Reshaping a nanobody against a bacterial PhnA domain protein

The target, a bacterial PhnA protein N-terminal proteobacterial domain-containing protein: MARSKKKPKQRPQVGMLGKELTRRSRGRCELCESKDEVRAYELPPFPDEPDPDRTLMACARCRQWMESDRIDPVQAHFLSSAVWAEIAPVKLAAARLLIAHEDLDDPWLRDAIDAADVDPVTLEFR

The starting binder, a nanobody: QVQLQESGGGLVQAGGSLRLSCAASEHISSFKYVGWFRQAPGKEREFVAAIRSKGGKTYYADSVKGRFTISRDNAKRTQYLQMSSLKPEDTAVYYCAARYTPIGALSDPELYYWGQGTQVTVSS

Co-folded model of the target and the binder:
Amino acid sequence: MARSKKKPKQRPQVGMLGKELTRRSRGRCELCESKDEVRAYELPPFPDEPDPDRTLMACARCRQWMESDRIDPVQAHFLSSAVWAEIAPVKLAAARLLIAHEDLDDPWLRDAIDAADVDPVTLEFR
Amino acid sequence: QVQLQESGGGLVQAGGSLRLSCAASEHISSFKYVGWFRQAPGKEREFVAAIRSKGGKTYYADSVKGRFTISRDNAKRTQYLQMSSLKPEDTAVYYCAARYTPIGALSDPELYYWGQGTQVTVSS
Repeated sequence: MARSKKKPKQRPQVGMLGKELTRRSRGRCELCESKDEVRAYELPPFPDEPDPDRTLMACARCRQWMESDRIDPVQAHFLSSAVWAEIAPVKLAAARLLIAHEDLDDPWLRDAIDAADVDPVTLEFR
Repeated sequence: QVQLQESGGGLVQAGGSLRLSCAASEHISSFKYVGWFRQAPGKEREFVAAIRSKGGKTYYADSVKGRFTISRDNAKRTQYLQMSSLKPEDTAVYYCAARYTPIGALSDPELYYWGQGTQVTVSS
């Protein structure tokens, strides 16, 4: 239970982006395309005002993975594609999930992390 | 309740070395990362180094790569920062840091619990 301390809480004002994000996502999770409980999810650190370039539409499972220290690598293969998305917060969220779980001994995960070439200190791509 | 206590700070000549220690109230393996930040007067607290508990992979800010080495004791309540080739620019309060979450940039200070800090002063 102590594992969830020091995590920023989702802010209700992100709801102001709902129309724009629903149109961008076609009402689906922008990570895995699921329709299950899709909601706007803001990526920390939070900007002063909600920003569509820092917010993605994410299903219940992907939000749970982003809030916890666990992932199901059998169900997570979509991350190898999502990390190449053109939409900046989708790309960033996928990279964060991949890097967070680099200690799993799955070949596809290791390959995806290596190919993405993200600096875990800053989360900058290159 | 996480408690972190730094030691080993002090005054050192440029080109010199110091070893910082941090004792934790919990076994190091209960955290996903442990590490060090520093804060110079008038500046924001900045990332220095981290070590991942599982596997022991290390990460460094570009400004300290090749000069600083982070490590941990296998008895696992203590982590260390070996600082070599010190420069006046390294003058700062150094904070031991620990976090439970694997998600987010290692440089994000909001994700960490902090020690009290130890002063390192590098004279020219």

Numbering is sequential along each chain. The structures and binding effects here are computed predictions, presumably reasonable but not measured.

The site includes an acidic helical patch at target E102 and D103, a loop from P120 to L123, another carrying D69, and a basic N-terminal tail. The binder's CDR2 loop faces the acidic patch, while CDR3 spans both target loops and the tail. Each trial mutates the parent, the best design so far. Residues are the binder's unless labelled as the target's.

Trial 1 makes T101S, A105Y, E110K and L111F. With these present, the predicted hold on the target loosens sharply. In the parent, A105 rests against target T122 and L123, and the other three graze the tail. Tyrosine may crowd that loop, but the variant cannot be placed reliably, so its contacts are unknown.

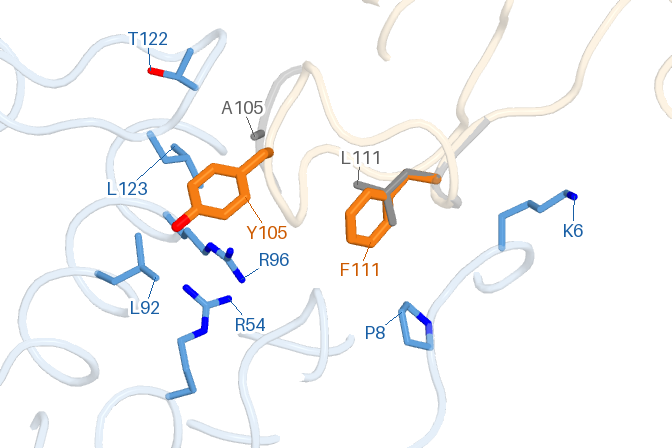
A105Y and L111F on the parent's pose, old side chains gray and new orange, with target K6, P8, T122 and L123 in blue. These views use one predicted model apiece and draw its polar contacts as dashes; the text follows the consensus of the predictions, so the two can differ.

Trial 2 combines R52N, Y59K, P102A and S107A. The computed outcome is a heavy loss, with no dependable pose. R52 normally forms salt bridges with target E102 and D103, while the Y59 and S107 hydroxyls bond to target E102 and the V121 backbone, respectively. Removing these groups together plausibly strips away too much polar anchoring.

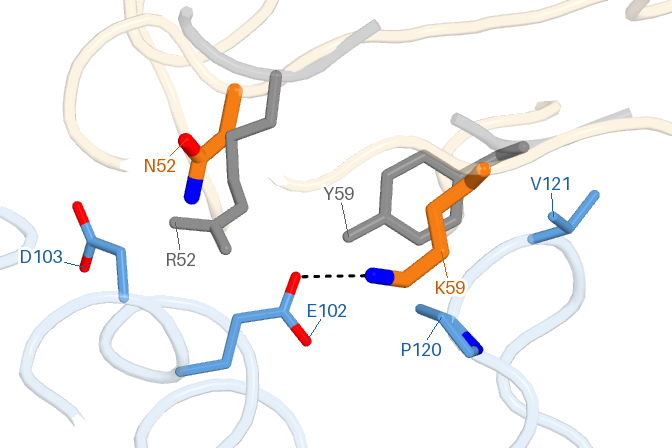
R52N and Y59K with target E102, D103, P120 and V121.

Trial 3 brings V34M, T101N, A105Y and L111F. For predicted binding, the set is very harmful. V34 has no stable target contact, and T101 and L111 only marginal ones. That again casts suspicion on tyrosine beside target T122 and L123, though no trustworthy pose confirms it.

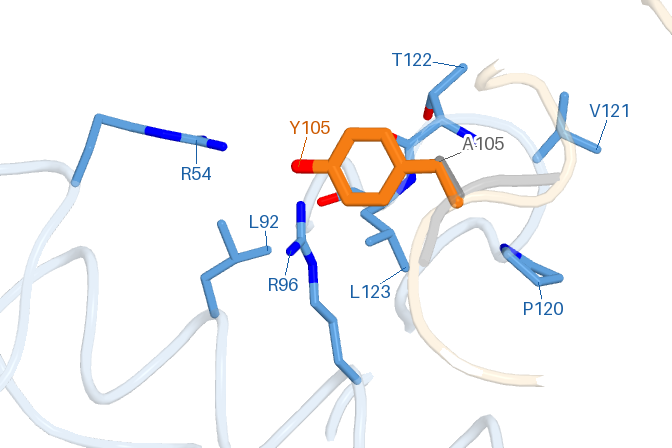
A105Y on the parent's pose, with target R96, T122 and L123.

Trial 4 makes K32E, L106Y, L111Q and Y113Q. Under these, modelled binding is far worse and the pose unresolved. K32E turns a salt bridge with target D69 into a potential repulsion. The set also alters L106, against target P120 and V121, and Y113, against target K5 and K6, so blame cannot be assigned.

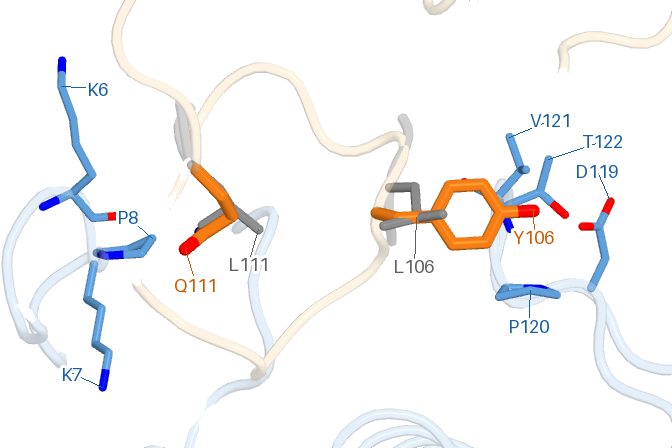
L106Y and L111Q on the parent's pose, with target K6, P8, P120 and V121.

Trial 5 combines K32H, G55N, T101S and L111F. With these in place, the predicted grip stays about the same. H32 gives up the salt bridge to target D69 and brushes target A100, while the other three make only glancing contacts. That bridge seems dispensable in this combination. The parent stays.

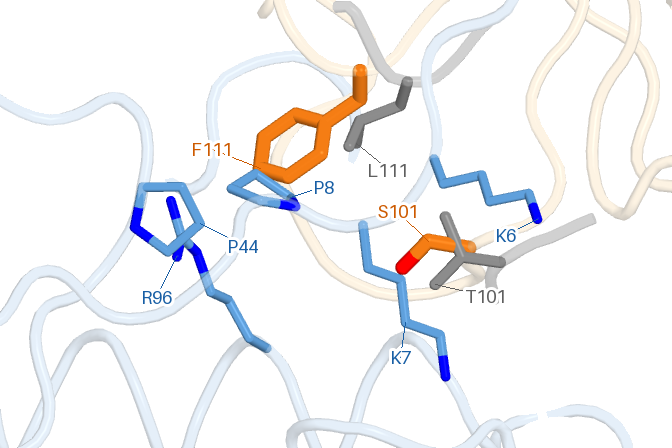
L111F and T101S with target K7, P8 and P44.

Trial 6 tries S30D, R52H, I103Y and Y112L. Against the parent, the computed result is a large loss, with no reliable placement. Histidine, shorter and mostly neutral, is unlikely to reproduce R52's bridges to target E102 and D103. Tyrosine may also fit poorly where I103 meets target M66 and R96.

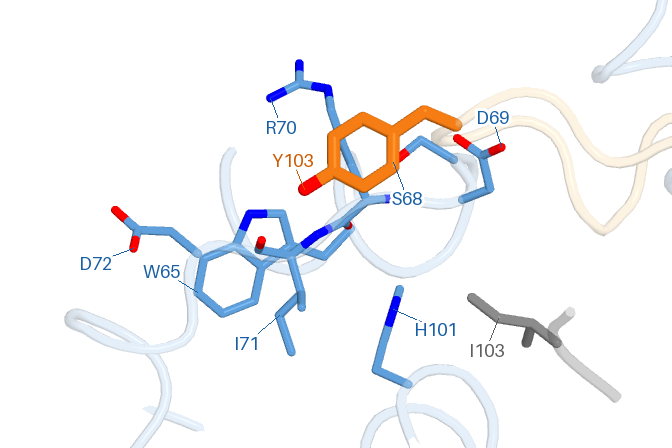
I103Y on the parent's pose, with target W65, D69 and H101.

Trial 7 makes R52F, K57S, A105W and D108N. These are predicted to harm binding severely. Both positive charges paired with target E102 disappear, and a bulky ring replaces alanine's methyl beside target T122 and L123. Either could explain why no clear pose emerges.

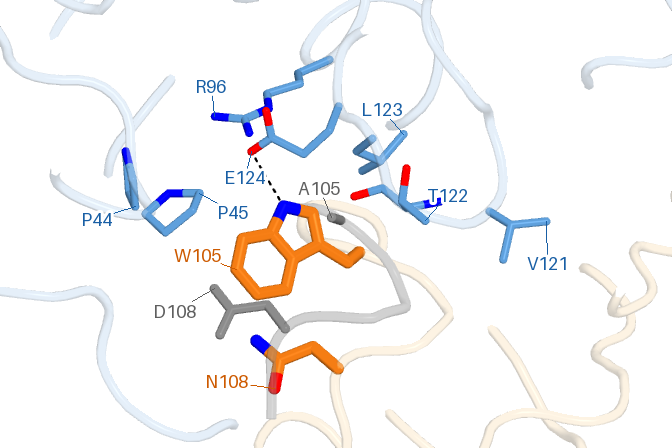
A105W and D108N with target T122, L123 and E124.

Trial 8 brings Y100E, T101A, D108N and L111A. Under them, expected binding is worse. Position 100 loses its packing against target R3, and none of the new residues holds a steady contact. The binder shifts, breaking the salt bridges from K32 to target D69 and from R52 to target D103. Mutations in one loop can cost contacts in others.

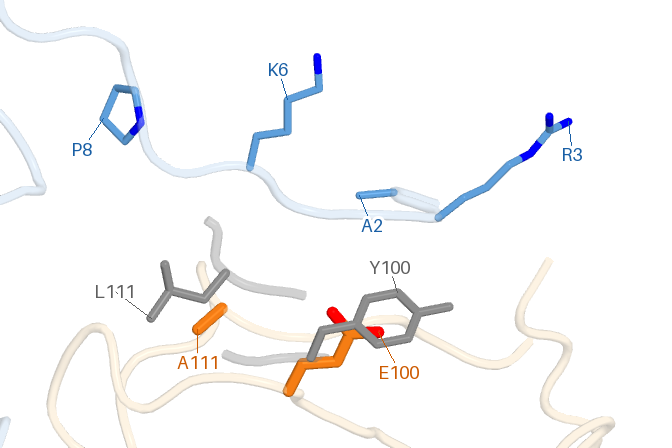
Y100E and L111A with target R3, K6 and P8.

Trial 9 is A105G alone. With glycine there, the predicted hold loosens drastically and the pose becomes uncertain. Glycine removes the methyl lying against target T122 and L123 and makes the backbone more flexible. Together with the bulkier replacements, this suggests a snug space suited to alanine.

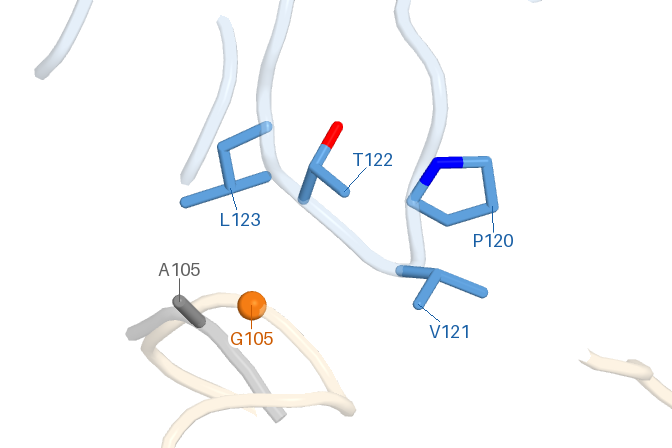
A105G with target P120 through L123.

Trial 10 combines K54R, P102F, A105L and L106Y. The modelled outcome is a steep loss, without a credible pose. K54R keeps the charge near target D103, but the others enlarge CDR3 residues already touching target D69, A100 and the P120 to L123 loop. Overcrowding is a reasonable guess.

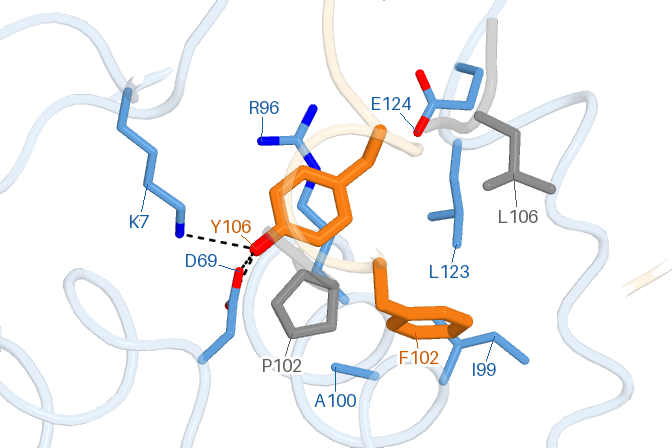
P102F and L106Y with target D69, A100 and L123.

Trial 11 is Y112L alone. It is very harmful to predicted binding and leaves no reliable pose. Y112 only grazes target K6, so the contacts do not explain this, though its ring might support CDR3's shape. This mutation could also have been enough to account for trial 6.

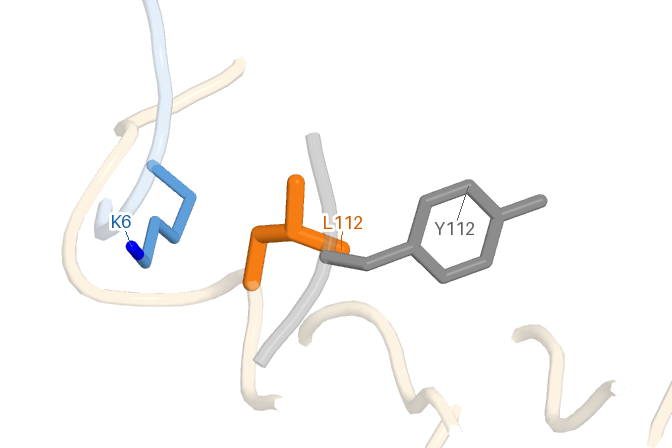
Y112L on the parent's pose, with target K6.

Trial 12 is Y100K. Under it, computed binding is worse. Tyrosine lies against target R3, whereas lysine merely brushes target D69 in a shifted pose. Since glutamate also loses the R3 contact, the aromatic surface probably matters more here than either charge.

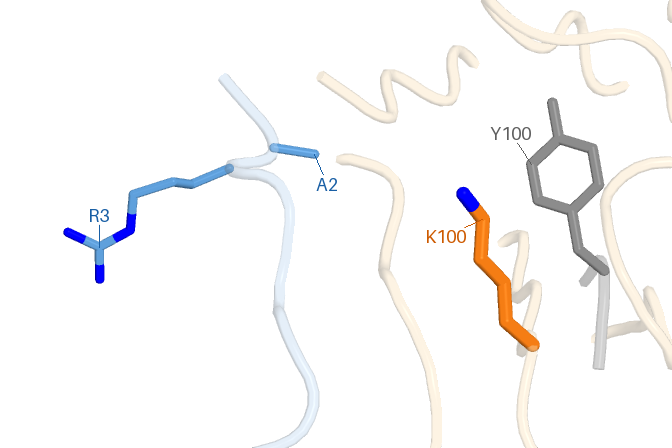
Y100K with target A2 and R3.

Trial 13 makes I103Q, S107L, L111Q and Y113R. With all four, the predicted hold tightens, and this becomes the parent. Position 103 leaves target M66 and R96 for D69, a reasonable neighbor for a polar amide. L107 loses serine's side-chain hydrogen bond but keeps the backbone bond to target V121 and adds packing against target T122. Q111 skims the tail, and R113 lets go of it.

The pose shifts too: K32 switches its salt bridge from target D69 to D103, R52 loses its own bridge to target D103, and Y59 gains contact with target V121. No single mutation can take the credit.

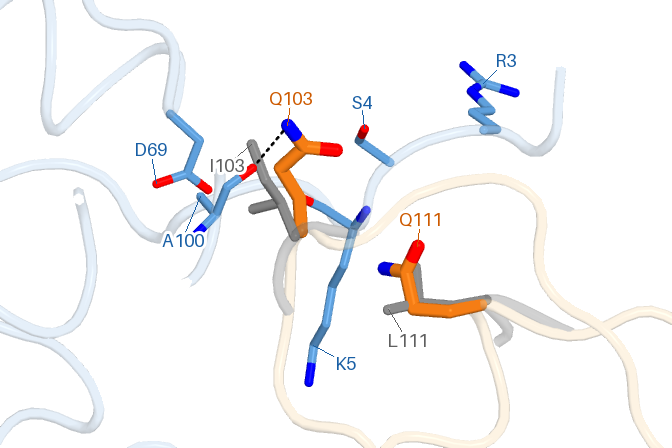
I103Q and L111Q with target K5, D69 and A100, the old binder laid onto the new pose.

Trial 14 is L106M. Compared with the new parent, the expected outcome is a loss. Methionine keeps the same backbone bonds and packing with target P120 and V121, so the contacts offer no explanation. The pose moves, hinting that branched leucine seats better than a flexible chain.

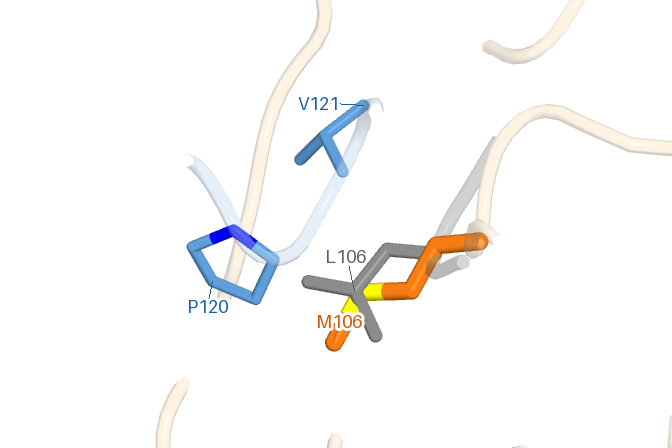
L106M with target P120 and V121.

Trial 15 combines Y59H, Y100K, L106M and R113Y. For modelled binding, they are harmful. The smaller H59 loses target V121, position 100 loses its current partner, target M1, and M106 drops the backbone bond to target P120. Restoring Y113 restores no contact. The shifted pose gains a bridge from K57 to target E102, apparently too little to compensate.

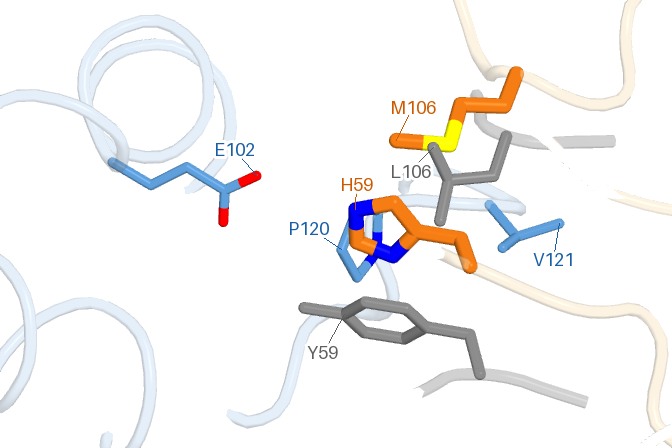
L106M and Y59H with target E102, P120 and V121.

Trial 16 brings K32N, T101M, P102F and E110T. Under these, predicted binding is far worse. M101 gains packing along target K5 to K7, and F102 trades target A100 for R96, I99 and L123. But the binder moves, N32 lacks the bridge to target D103, and Q103 leaves target D69. New hydrophobic contacts need not make up for lost polar partners.

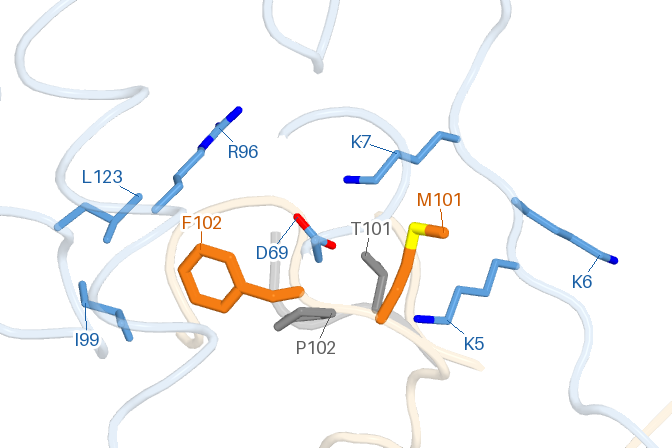
P102F and T101M with target K6, R96, I99 and L123, the old binder laid onto the new pose.

Trial 17 is K32H alone. With histidine present, the computed hold tightens, and the mutation is kept. In place of a salt bridge to target D103, the ring hydrogen bonds to target E102 and lies against both acids. K54 gains a bridge to target D105, and P102 takes up packing against target E102 as R52 loses it, although K57 nears the like-charged target R126. In trial 5, H32 only brushed target A100, so its value probably depends on the pose reached in trial 13.

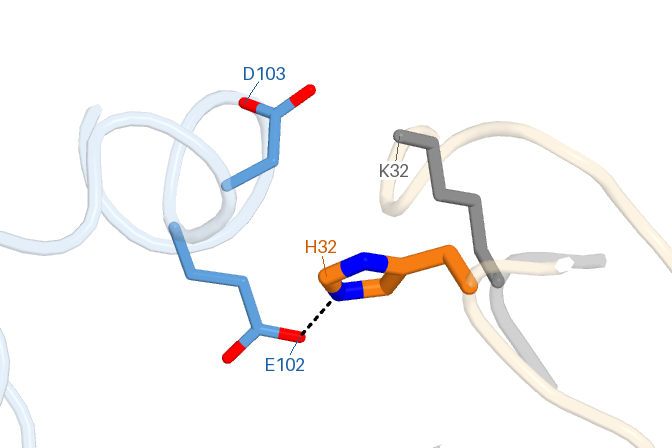
K32H with target E102 and D103.

The best design carries K32H, I103Q, S107L, L111Q and Y113R. It is predicted to bind far better than the start, with moderate confidence in the modelled interface.

Its sequence: QVQLQESGGGLVQAGGSLRLSCAASEHISSFHYVGWFRQAPGKEREFVAAIRSKGGKTYYADSVKGRFTISRDNAKRTQYLQMSSLKPEDTAVYYCAARYTPQGALLDPEQYRWGQGTQVTVSS

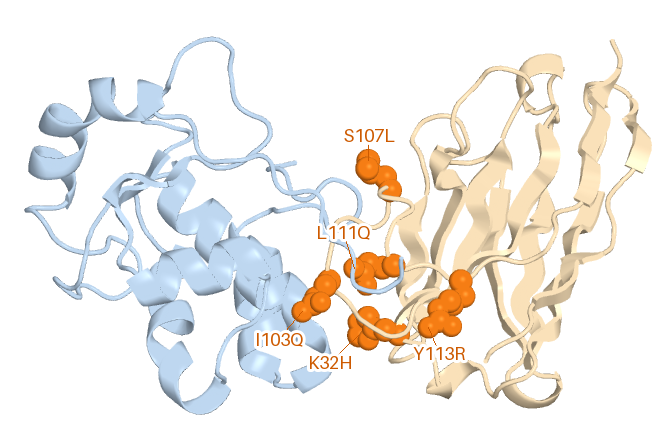
The final complex, target pale blue and binder pale orange, with the mutated side chains as orange spheres.

At the target's acidic patch, the predictions favor hydrogen bond donors and positive charges: H32, Y33 and R52 for target E102, and K54 for target D105. Along target P120 to L123 they favor close packing, from aromatic F47 and Y59, small A105, and leucines at 106 and 107 whose backbones bond to that loop. Compact P102 and polar Q103 cover target A100 and D69, while acidic E110 pairs with target K6.

The predictions argue most directly against glycine at 105, leucine at 112, lysine at 100 and methionine at 106, each tested alone. Bulk at 102 or 105 and replacing R52 also look unfavorable, though only grouped mutations support that. Even a residue at the edge of the interface, like Y112, may be worth keeping.